Editing a nanobody against an HPt domain-containing protein

The target was an HPt domain-containing protein from Bacteroidota, and this sequence may be just one domain of it: MEHYKHINVELLNEVVDGSKELIRDLAEMFFNQAPIFSLQLDELNSKKDFVALGKLAHKIKGSVSTLGMDKIASKMKELETIAKQGLDQEKYPELIQYFKTTSKDAMVELNDLLKRL

The starting binder was a nanobody (VHH) of 121 residues: QVQLVESGGGLVQAGGSLRLSCAASGYTLDDFAVGWFRQAPGKEREGVAAMLMIMDFTLYADSVKGRFTISRDKGKNTVYLQMDSLKPEDTATYYCAAIDLDSGRGGWDHWGQGTQVTVSS

Here is the predicted structure of the unmutated complex.
């Protein structure tokens, strides 16, 4: 039984109905999107476009939830909530850095999962 | 909570086309993954296609790639399954299902009652 720090494998298998090929498709989506999300988070924060930052955090939250990435989803929910209200702006860099660092760790775990399929 | 109603099933000749609809009520589908499943008599239910609504990202079983297309109409809170080049082995009851991604928990917990698709030779 695989036990990962950032990926809930049981939920991921339920989402894809046990399909190894669909796990690969979801992982590829995340490999492609996570670096783009990281750049967009930085850009929107630097522009102080906090409504768009909150909307992006919402999109990221939904996207990582299908991969069972509960911790990333929780942090993006926090960012979504405070950014849409323009509150606690001093926290935005750390929440964005959390995504950037943790998504890379999650991609390592996803790659390991794919090798074991 | 979210209620799903399928429609559009029927009898069609092999090689023909059919479009299934899954209308949602109670909640907007934006925070859901929506999927189509099918079950033929005596067989296990299998996933056919799915969409992560927030991303418009689509997934297809190998058996239907290139023939089936999942899509949505945000204005009608509805997901469609366009089925082209139908084969007799596509005969099944088709179910729409959803996962609430905002809750962070659970799997395919929301199901429609199904619509029958029969493909004759």
């Amino acid at each position: 039984m695989e036990h990962y720090k950032h990926i809930n494998v049981e939920l991921l298998n339920e989402v894809v109905d046990g399909s190894k090929e669909l796990i690969r498709d979801l992982a590829e989506m995340f490999f492609n999107q996570a670096p783009i999300f990281s750049l967009q988070l930085d850009e929107l924060n630097s522009k102080k476009d906090f409504v768009a930052l909150g909307k992006l955090a919402h999109k990221i939250k939904g996207s990582v939830s299908t991969l069972g990435m509960d911790k990333i989803a929780s942090k993006m929910k926090e960012l979504e909530t405070i950014a849409k209200q323009g509150l606690d702006q001093e926290k935005y860099p750390e929440l964005i850095q959390y995504f950037k660092t943790t998504s890379k760790d999650a991609m390592v775990e996803l790659n390991d999962l794919l090798k074991r399929l | 909570q979210v209620q799903l109603v399928e429609s559009g099933g029927g009898l069609v000749q092999a090689g023909g086309s059919l479009r299934l609809s899954c209308a949602a009520s109670g909640y907007t589908l934006d925070d859901f993954a929506v999927g189509w499943f099918r079950q033929a008599p005596g067989k296990e239910r299998e996933g056919v296609a799915a969409m992560l609504m927030i991303m418009d990202f689509t997934l297809y079983a190998d058996s239907v790639k290139g023939r089936f297309t999942i899509s949505r109409d945000k204005g009608k809170n509805t997901v469609y399954l366009q089925m082209d080049s139908l084969k007799p082995e596509d005969t099944a009851t088709y179910y729409c299902a959803a996962i609430d991604l905002d809750s962070g928990r659970g799997g395919w917990d929301h199901w429609g009652q199904g619509t029958q698709v029969t493909v004759s030779s």

The site was mostly helical. In the starting model, the binder's CDR2 loop lay across the target's hydrophobic L22, L26 and M29 and reached the stretch from H58 to T66. CDR3 met that same stretch as well as target E14 and V15, CDR1 touched target H58, and the framework rested against the target's loop residue D17. Numbering here runs sequentially along each chain and follows no antibody scheme.

All structures, and the direction of every change in binding, were computed predictions that no measurement confirmed. In each round a script edited the running best, initially the starting design, and the variant was compared with it.

Round 1 made the edit S103G in CDR3, where the serine had no steady contact with the target. The variant was about level by the score, and the running best stayed as it was. The glycine found no lasting partner either, which suggested that this side chain mattered little to the interface.

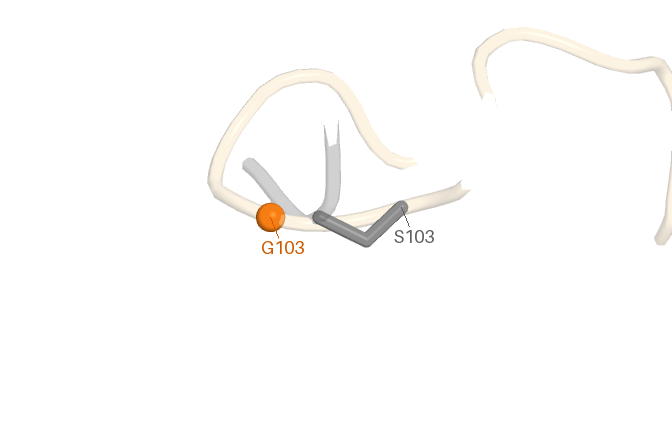
S103G, with no target residue near enough to draw; close-ups show the old side chain in gray, the new one in orange and target residues in blue. Throughout, dashed lines are the polar contacts of just the one model drawn; the description keeps to bonds found in a majority of the models.

Round 2 combined F57R and L59Y in CDR2. F57 had packed against target D25, L26 and M29, and L59 against target L22, D25 and L26. The variant was predicted to bind far more weakly, and it could not be placed reliably on the target. A charged arginine and a larger, more polar tyrosine probably suited this largely hydrophobic patch poorly, though their effects could not be separated.

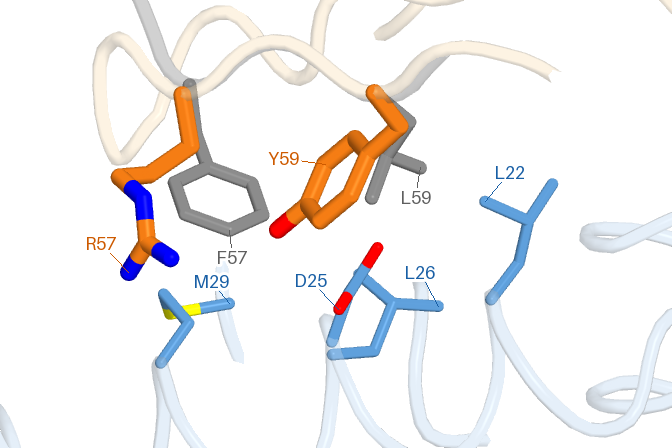
F57R and L59Y, laid onto the earlier design's pose, with target L22, D25, L26 and M29.

In round 3, L101G removed a CDR3 side chain that had rested on target S65 and T66. By the score, the result was far inferior. The glycine only grazed target K61, and the binder shifted. Its D31 and F32 gained packing on target H58 and G62, while its G47, M55 and I99 lost contacts with target D17, K59 and V15, respectively. The leucine seemed to help seat the whole binder.

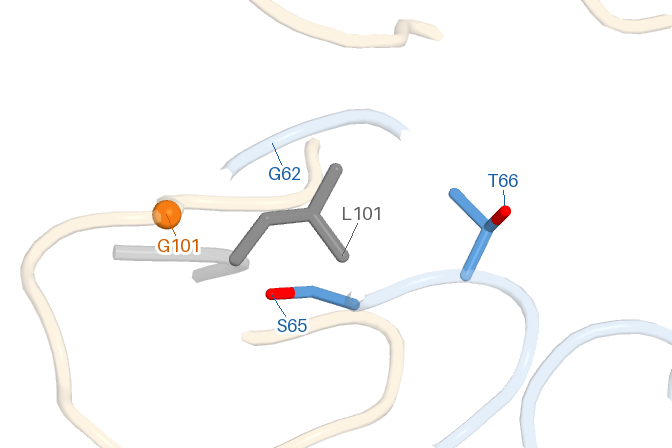
L101G beside target G62, S65 and T66.

Round 4 paired F57L with G107M. The ring of F57 had covered target D25, L26 and M29, while G107 in CDR3 had just brushed target E14. Much weaker binding was predicted, with no dependable model of the complex. Leucine is hydrophobic but may not have replaced the ring's broad face, or methionine may have crowded CDR3.

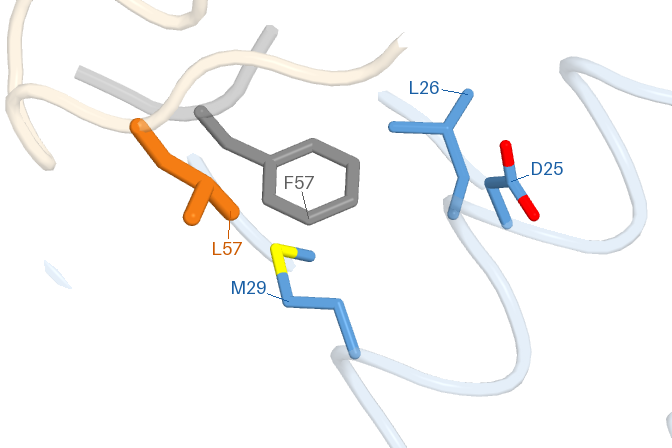
F57L with target D25, L26 and M29.

Round 5 tried L101I, at the leucine on target S65 and T66, together with G107S, at the glycine near target E14. This variant was inferior by the score. The isoleucine packed on target G62 and S65 but no longer on T66, and the serine lay against target E14. Isoleucine branches closer to the backbone than leucine and perhaps fitted less well, although losing glycine's flexibility could also have contributed.

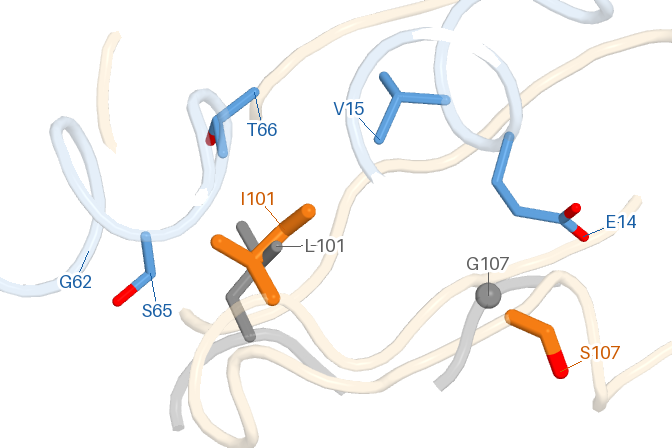
L101I and G107S with target E14, V15, G62, S65 and T66.

The edits of round 6 were L52I in CDR2 and D102Y in CDR3. L52 had touched target T66, and D102 had formed a salt bridge with target K61. The variant was predicted to bind more tightly and became the running best, carrying both edits forward. I52 kept target T66 and added M29. Y102 packed on target H58, K61 and G62 and hydrogen-bonded to the backbone of H58 and G62. Glycine leaves a helix's backbone accessible, so a flat ring with a hydroxyl plausibly offered more here than the salt bridge had. Neither edit was tested alone.

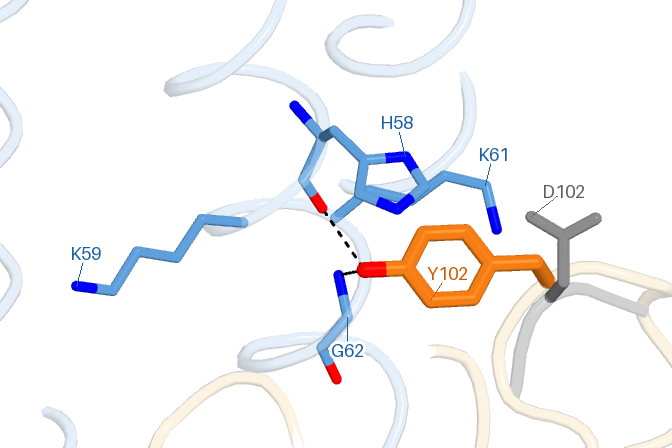
D102Y with target H58, K59, K61 and G62.

Round 7 introduced I54Q and F57S into CDR2, where I54 had leaned on target K59 and F57 on target D25, L26 and M29. The pair proved far inferior by the score and yielded no trustworthy pose. Both edits exchanged hydrophobic side chains for polar ones, so lost nonpolar packing was a likely cause.

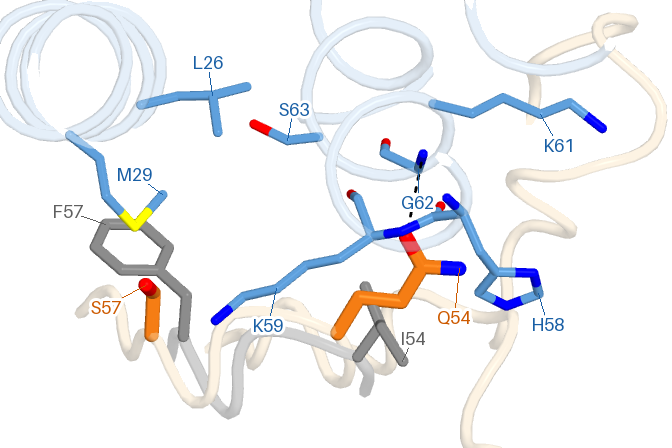
I54Q and F57S with target residues including L26, M29, H58 and K59.

Round 8 made I99T and Y102S in CDR3. I99 had packed on target V15, and Y102 had engaged target H58, K61 and G62. Predicted binding was far weaker, and the binder's position became uncertain. The smaller polar residues presumably gave up packing at two spots, and serine's hydroxyl was unlikely to reach as far as tyrosine's.

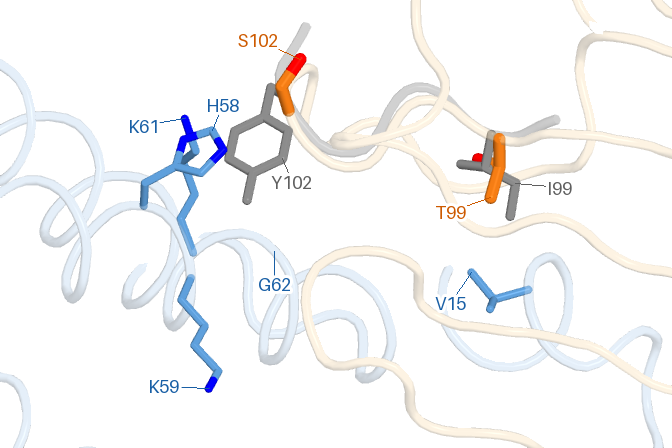
I99T and Y102S with target V15, H58, K59, K61 and G62.

In round 9, L59F came with G107T. L59 had sat against target L22, D25 and L26, and G107 had lightly touched target L11 and E14. The design was far inferior by the score, with no convincing placement on the target. Phenylalanine may have been too bulky for the leucine's space, as tyrosine may have been in round 2, but each had come with a second edit.

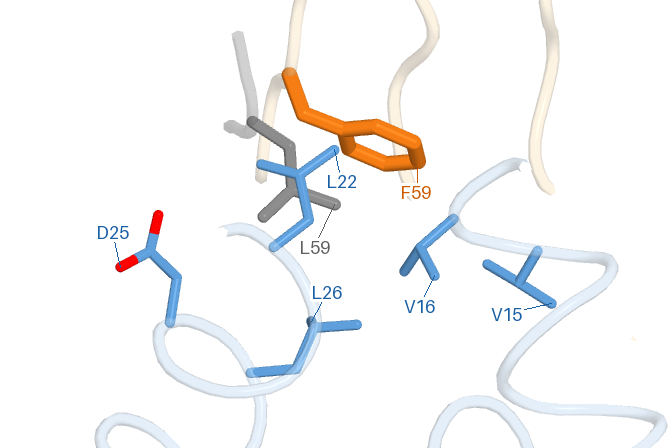
L59F with target V15, V16, L22, D25 and L26.

Round 10 made the single edit A33L in CDR1, at an alanine with no consistent target contact. The variant was superior by the score, and L33 joined the running best. The leucine just reached target V15, while binder I52 lost its packing on target M29 and binder F57 its packing on target L26. Extra hydrophobic bulk may have filled a gap near the valine, but the contacts did not clearly explain the gain.

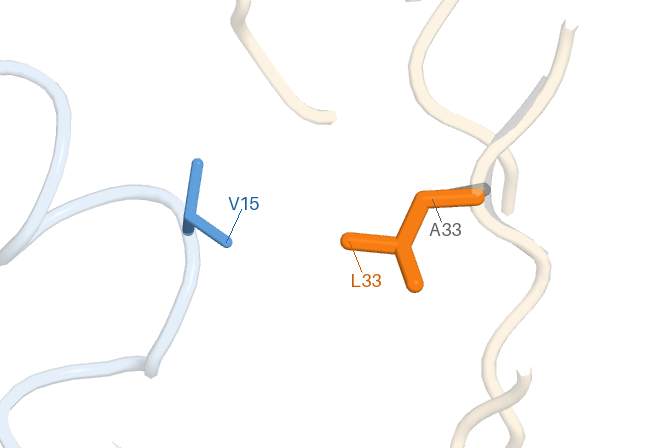
A33L beside target V15.

Round 11 joined M55S to L101V. M55 in CDR2 had packed among the target's Q33, F37, K59 and S63. L101 by now lay on target G62, S65 and T66, with hydrogen bonds from its backbone to target K61 and S65. The variant was predicted to bind far more weakly, and no reliable complex emerged. Shortening either well-packed side chain could have left a hollow in the interface.

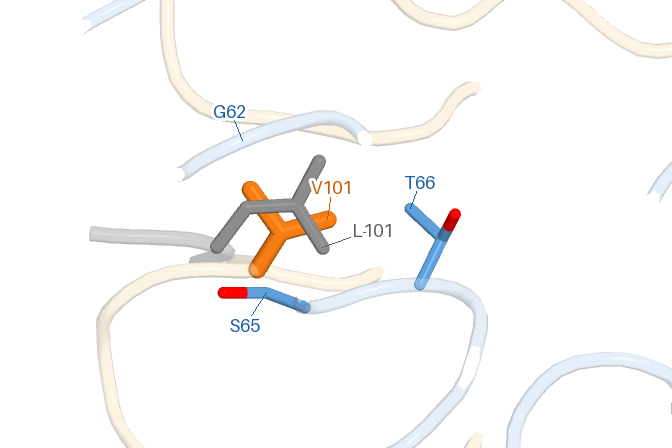
L101V with target G62, S65 and T66.

Round 12 tested D31T alone, replacing the CDR1 aspartate that hydrogen-bonded to target H58. The result was far inferior by the score. Threonine made only glancing contact with that histidine, and binder L101 lost its backbone hydrogen bond to target K61, although binder I52 regained target M29. The carboxylate apparently supplied a reach or charge that threonine's hydroxyl could not match.

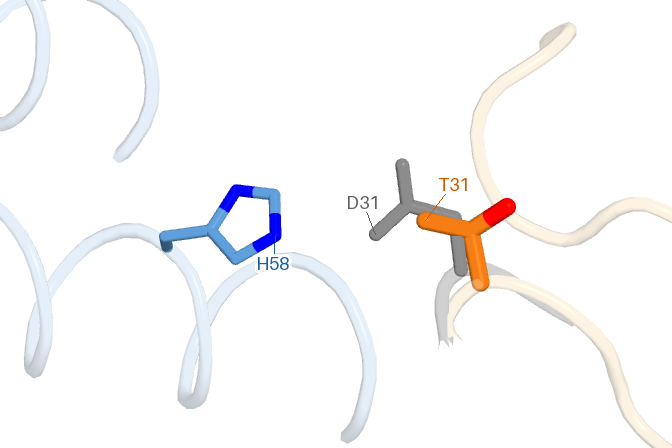
D31T beside target H58.

Round 13 brought L101Q and W108K into CDR3. L101 had held its contacts with target K61, G62, S65 and T66, while W108 had packed on target E14 and hydrogen-bonded to the backbone of E14 and V15. The prediction was for much weaker binding, without a credible pose. Lysine might seem a natural partner for a glutamate, but any attraction probably failed to offset the loss of the indole ring, the leucine or both.

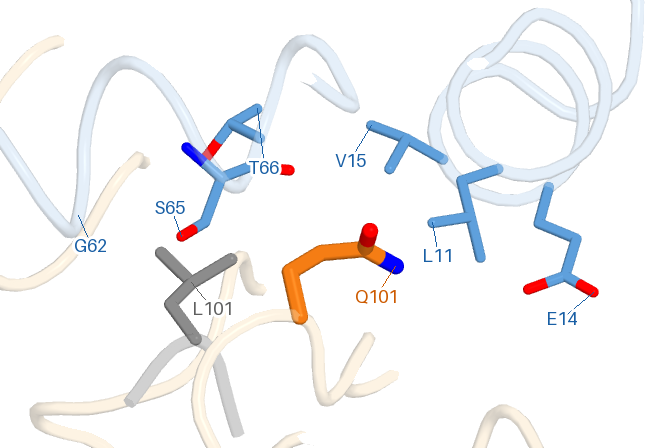
L101Q with target L11, E14, V15, G62, S65 and T66.

In round 14, L101H was the only edit, again at the leucine on target G62, S65 and T66. It was far inferior by the score, and the binder could not be positioned with confidence. Alongside the glycine result, this suggested that bulk alone was not enough and that the spot favored leucine's nonpolar character and shape.

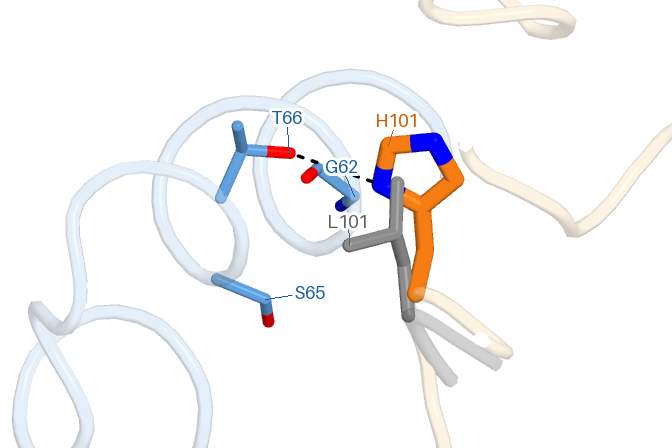
L101H with target G62, S65 and T66.

Round 15 combined R105S and G107D in CDR3. R105 had skimmed target L11, and G107 target L11 and E14. The variant was predicted to bind more weakly. S105 still grazed target L11 and binder I52 picked up target M29, but D107 pressed against the likewise negative target E14. Removing a positive charge and adding a negative one probably worked against this acidic part of the site.

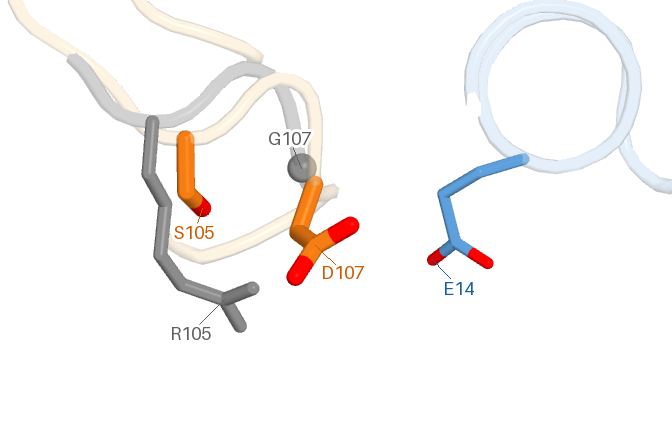
R105S and G107D near target E14.

Round 16 applied M55A to the methionine lying among target Q33, F37, K59 and S63. By the score, the variant was far inferior. Alanine scarcely reached target K59 and S63, although binder I52 again gained target M29. Since the edit stood alone, it implied that position 55 needed more side chain than a methyl group.

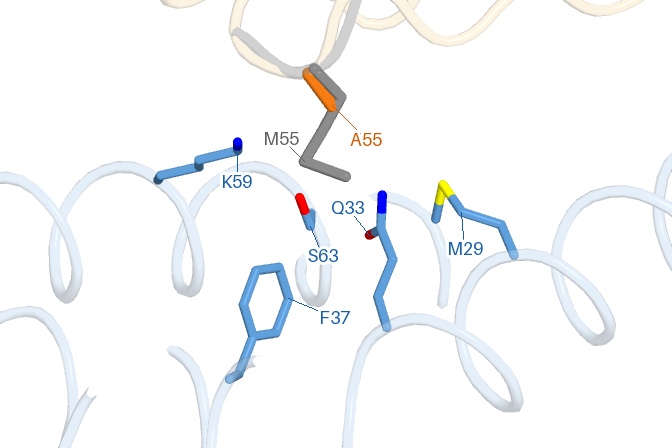
M55A with target M29, Q33, F37, K59 and S63.

Round 17 made I52P, at the CDR2 residue resting on target T66. Far weaker binding was predicted, and the model settled on no secure pose. Proline restricts the backbone and lacks an amide hydrogen, so it may have distorted the loop that carried the binder's I54, M55 and F57.

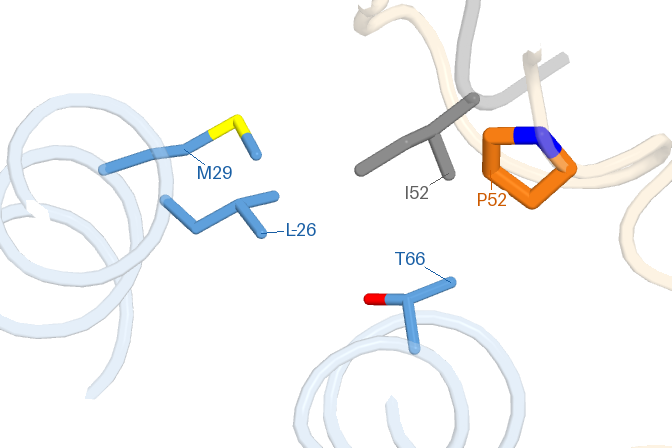
I52P with target L26, M29 and T66.

Round 18 paired M55I with G107R. M55 had packed on target Q33, F37, K59 and S63, and G107 had been in faint contact with target L11 and E14. The variant was predicted to bind more tightly, and both edits entered the running best. R107 packed on target E14 and formed salt bridges with E10 and E14, whereas I55 packed only on target K59. Elsewhere, binder L33 settled onto target V15, I52 regained target M29, and the backbone of W108 gained a hydrogen bond to target E14, while L59 lost target D25. Charge pairing was a plausible reason, consistent with round 15, and isoleucine may have retained bulk that alanine lacked. Still, no variant isolated either edit.

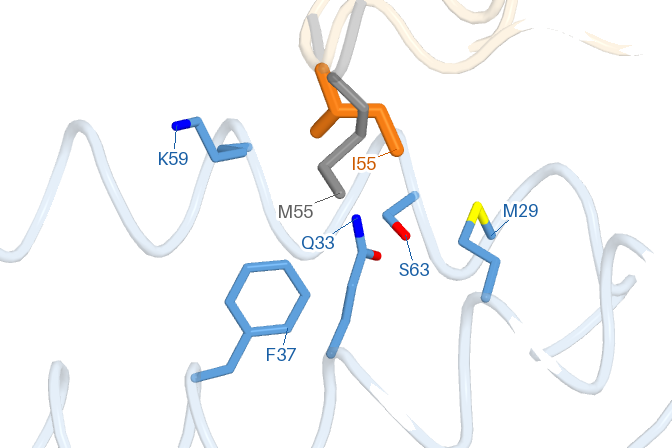
M55I with target M29, Q33, F37, K59 and S63.

That design was the overall best, carrying A33L, L52I, M55I, D102Y and G107R. It was far superior to the start by the score, and its interface was predicted with confidence. Its sequence was: QVQLVESGGGLVQAGGSLRLSCAASGYTLDDFLVGWFRQAPGKEREGVAAMIMIIDFTLYADSVKGRFTISRDKGKNTVYLQMDSLKPEDTATYYCAAIDLYSGRGRWDHWGQGTQVTVSS

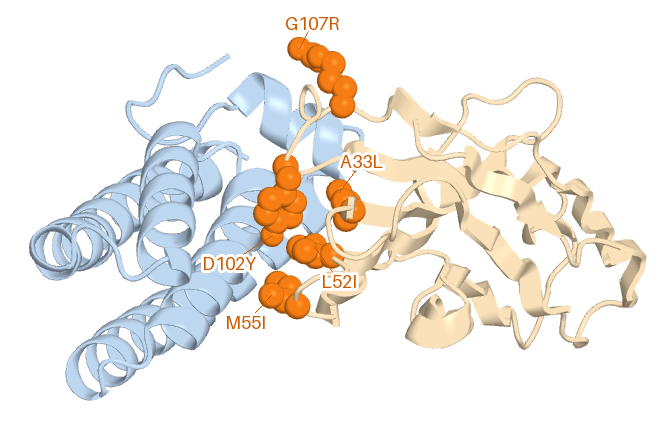
The whole final complex, with the target in pale blue, the binder in pale orange and the side chains that differ from the start as orange spheres.

Against this target, the predictions favored a closely fitted hydrophobic interface supported by specific polar contacts. Single edits gave the clearest guidance for the binder: leucine at 101 against target G62, S65 and T66, aspartate at 31 for target H58, leucine at 33 near target V15, and a substantial nonpolar side chain at 55 beside target K59. Paired edits pointed, less firmly, to tyrosine at 102 against the backbone of target H58 and G62, arginine at 107 facing target E10 and E14, and isoleucine at 52 between target M29 and T66. They also supported keeping the binder's F57 and L59 on the target's L22, L26 and M29 patch, I54 on target K59, and I99 and W108 around target E14 and V15.

The predictions disfavored cutting these packing residues down to small side chains or making them polar, placing proline at binder position 52 and, more tentatively, putting an aromatic ring at 59 or a negative charge near target E14. Even swaps between hydrophobic residues appeared in both better and worse variants, so shape seemed to matter along with chemistry.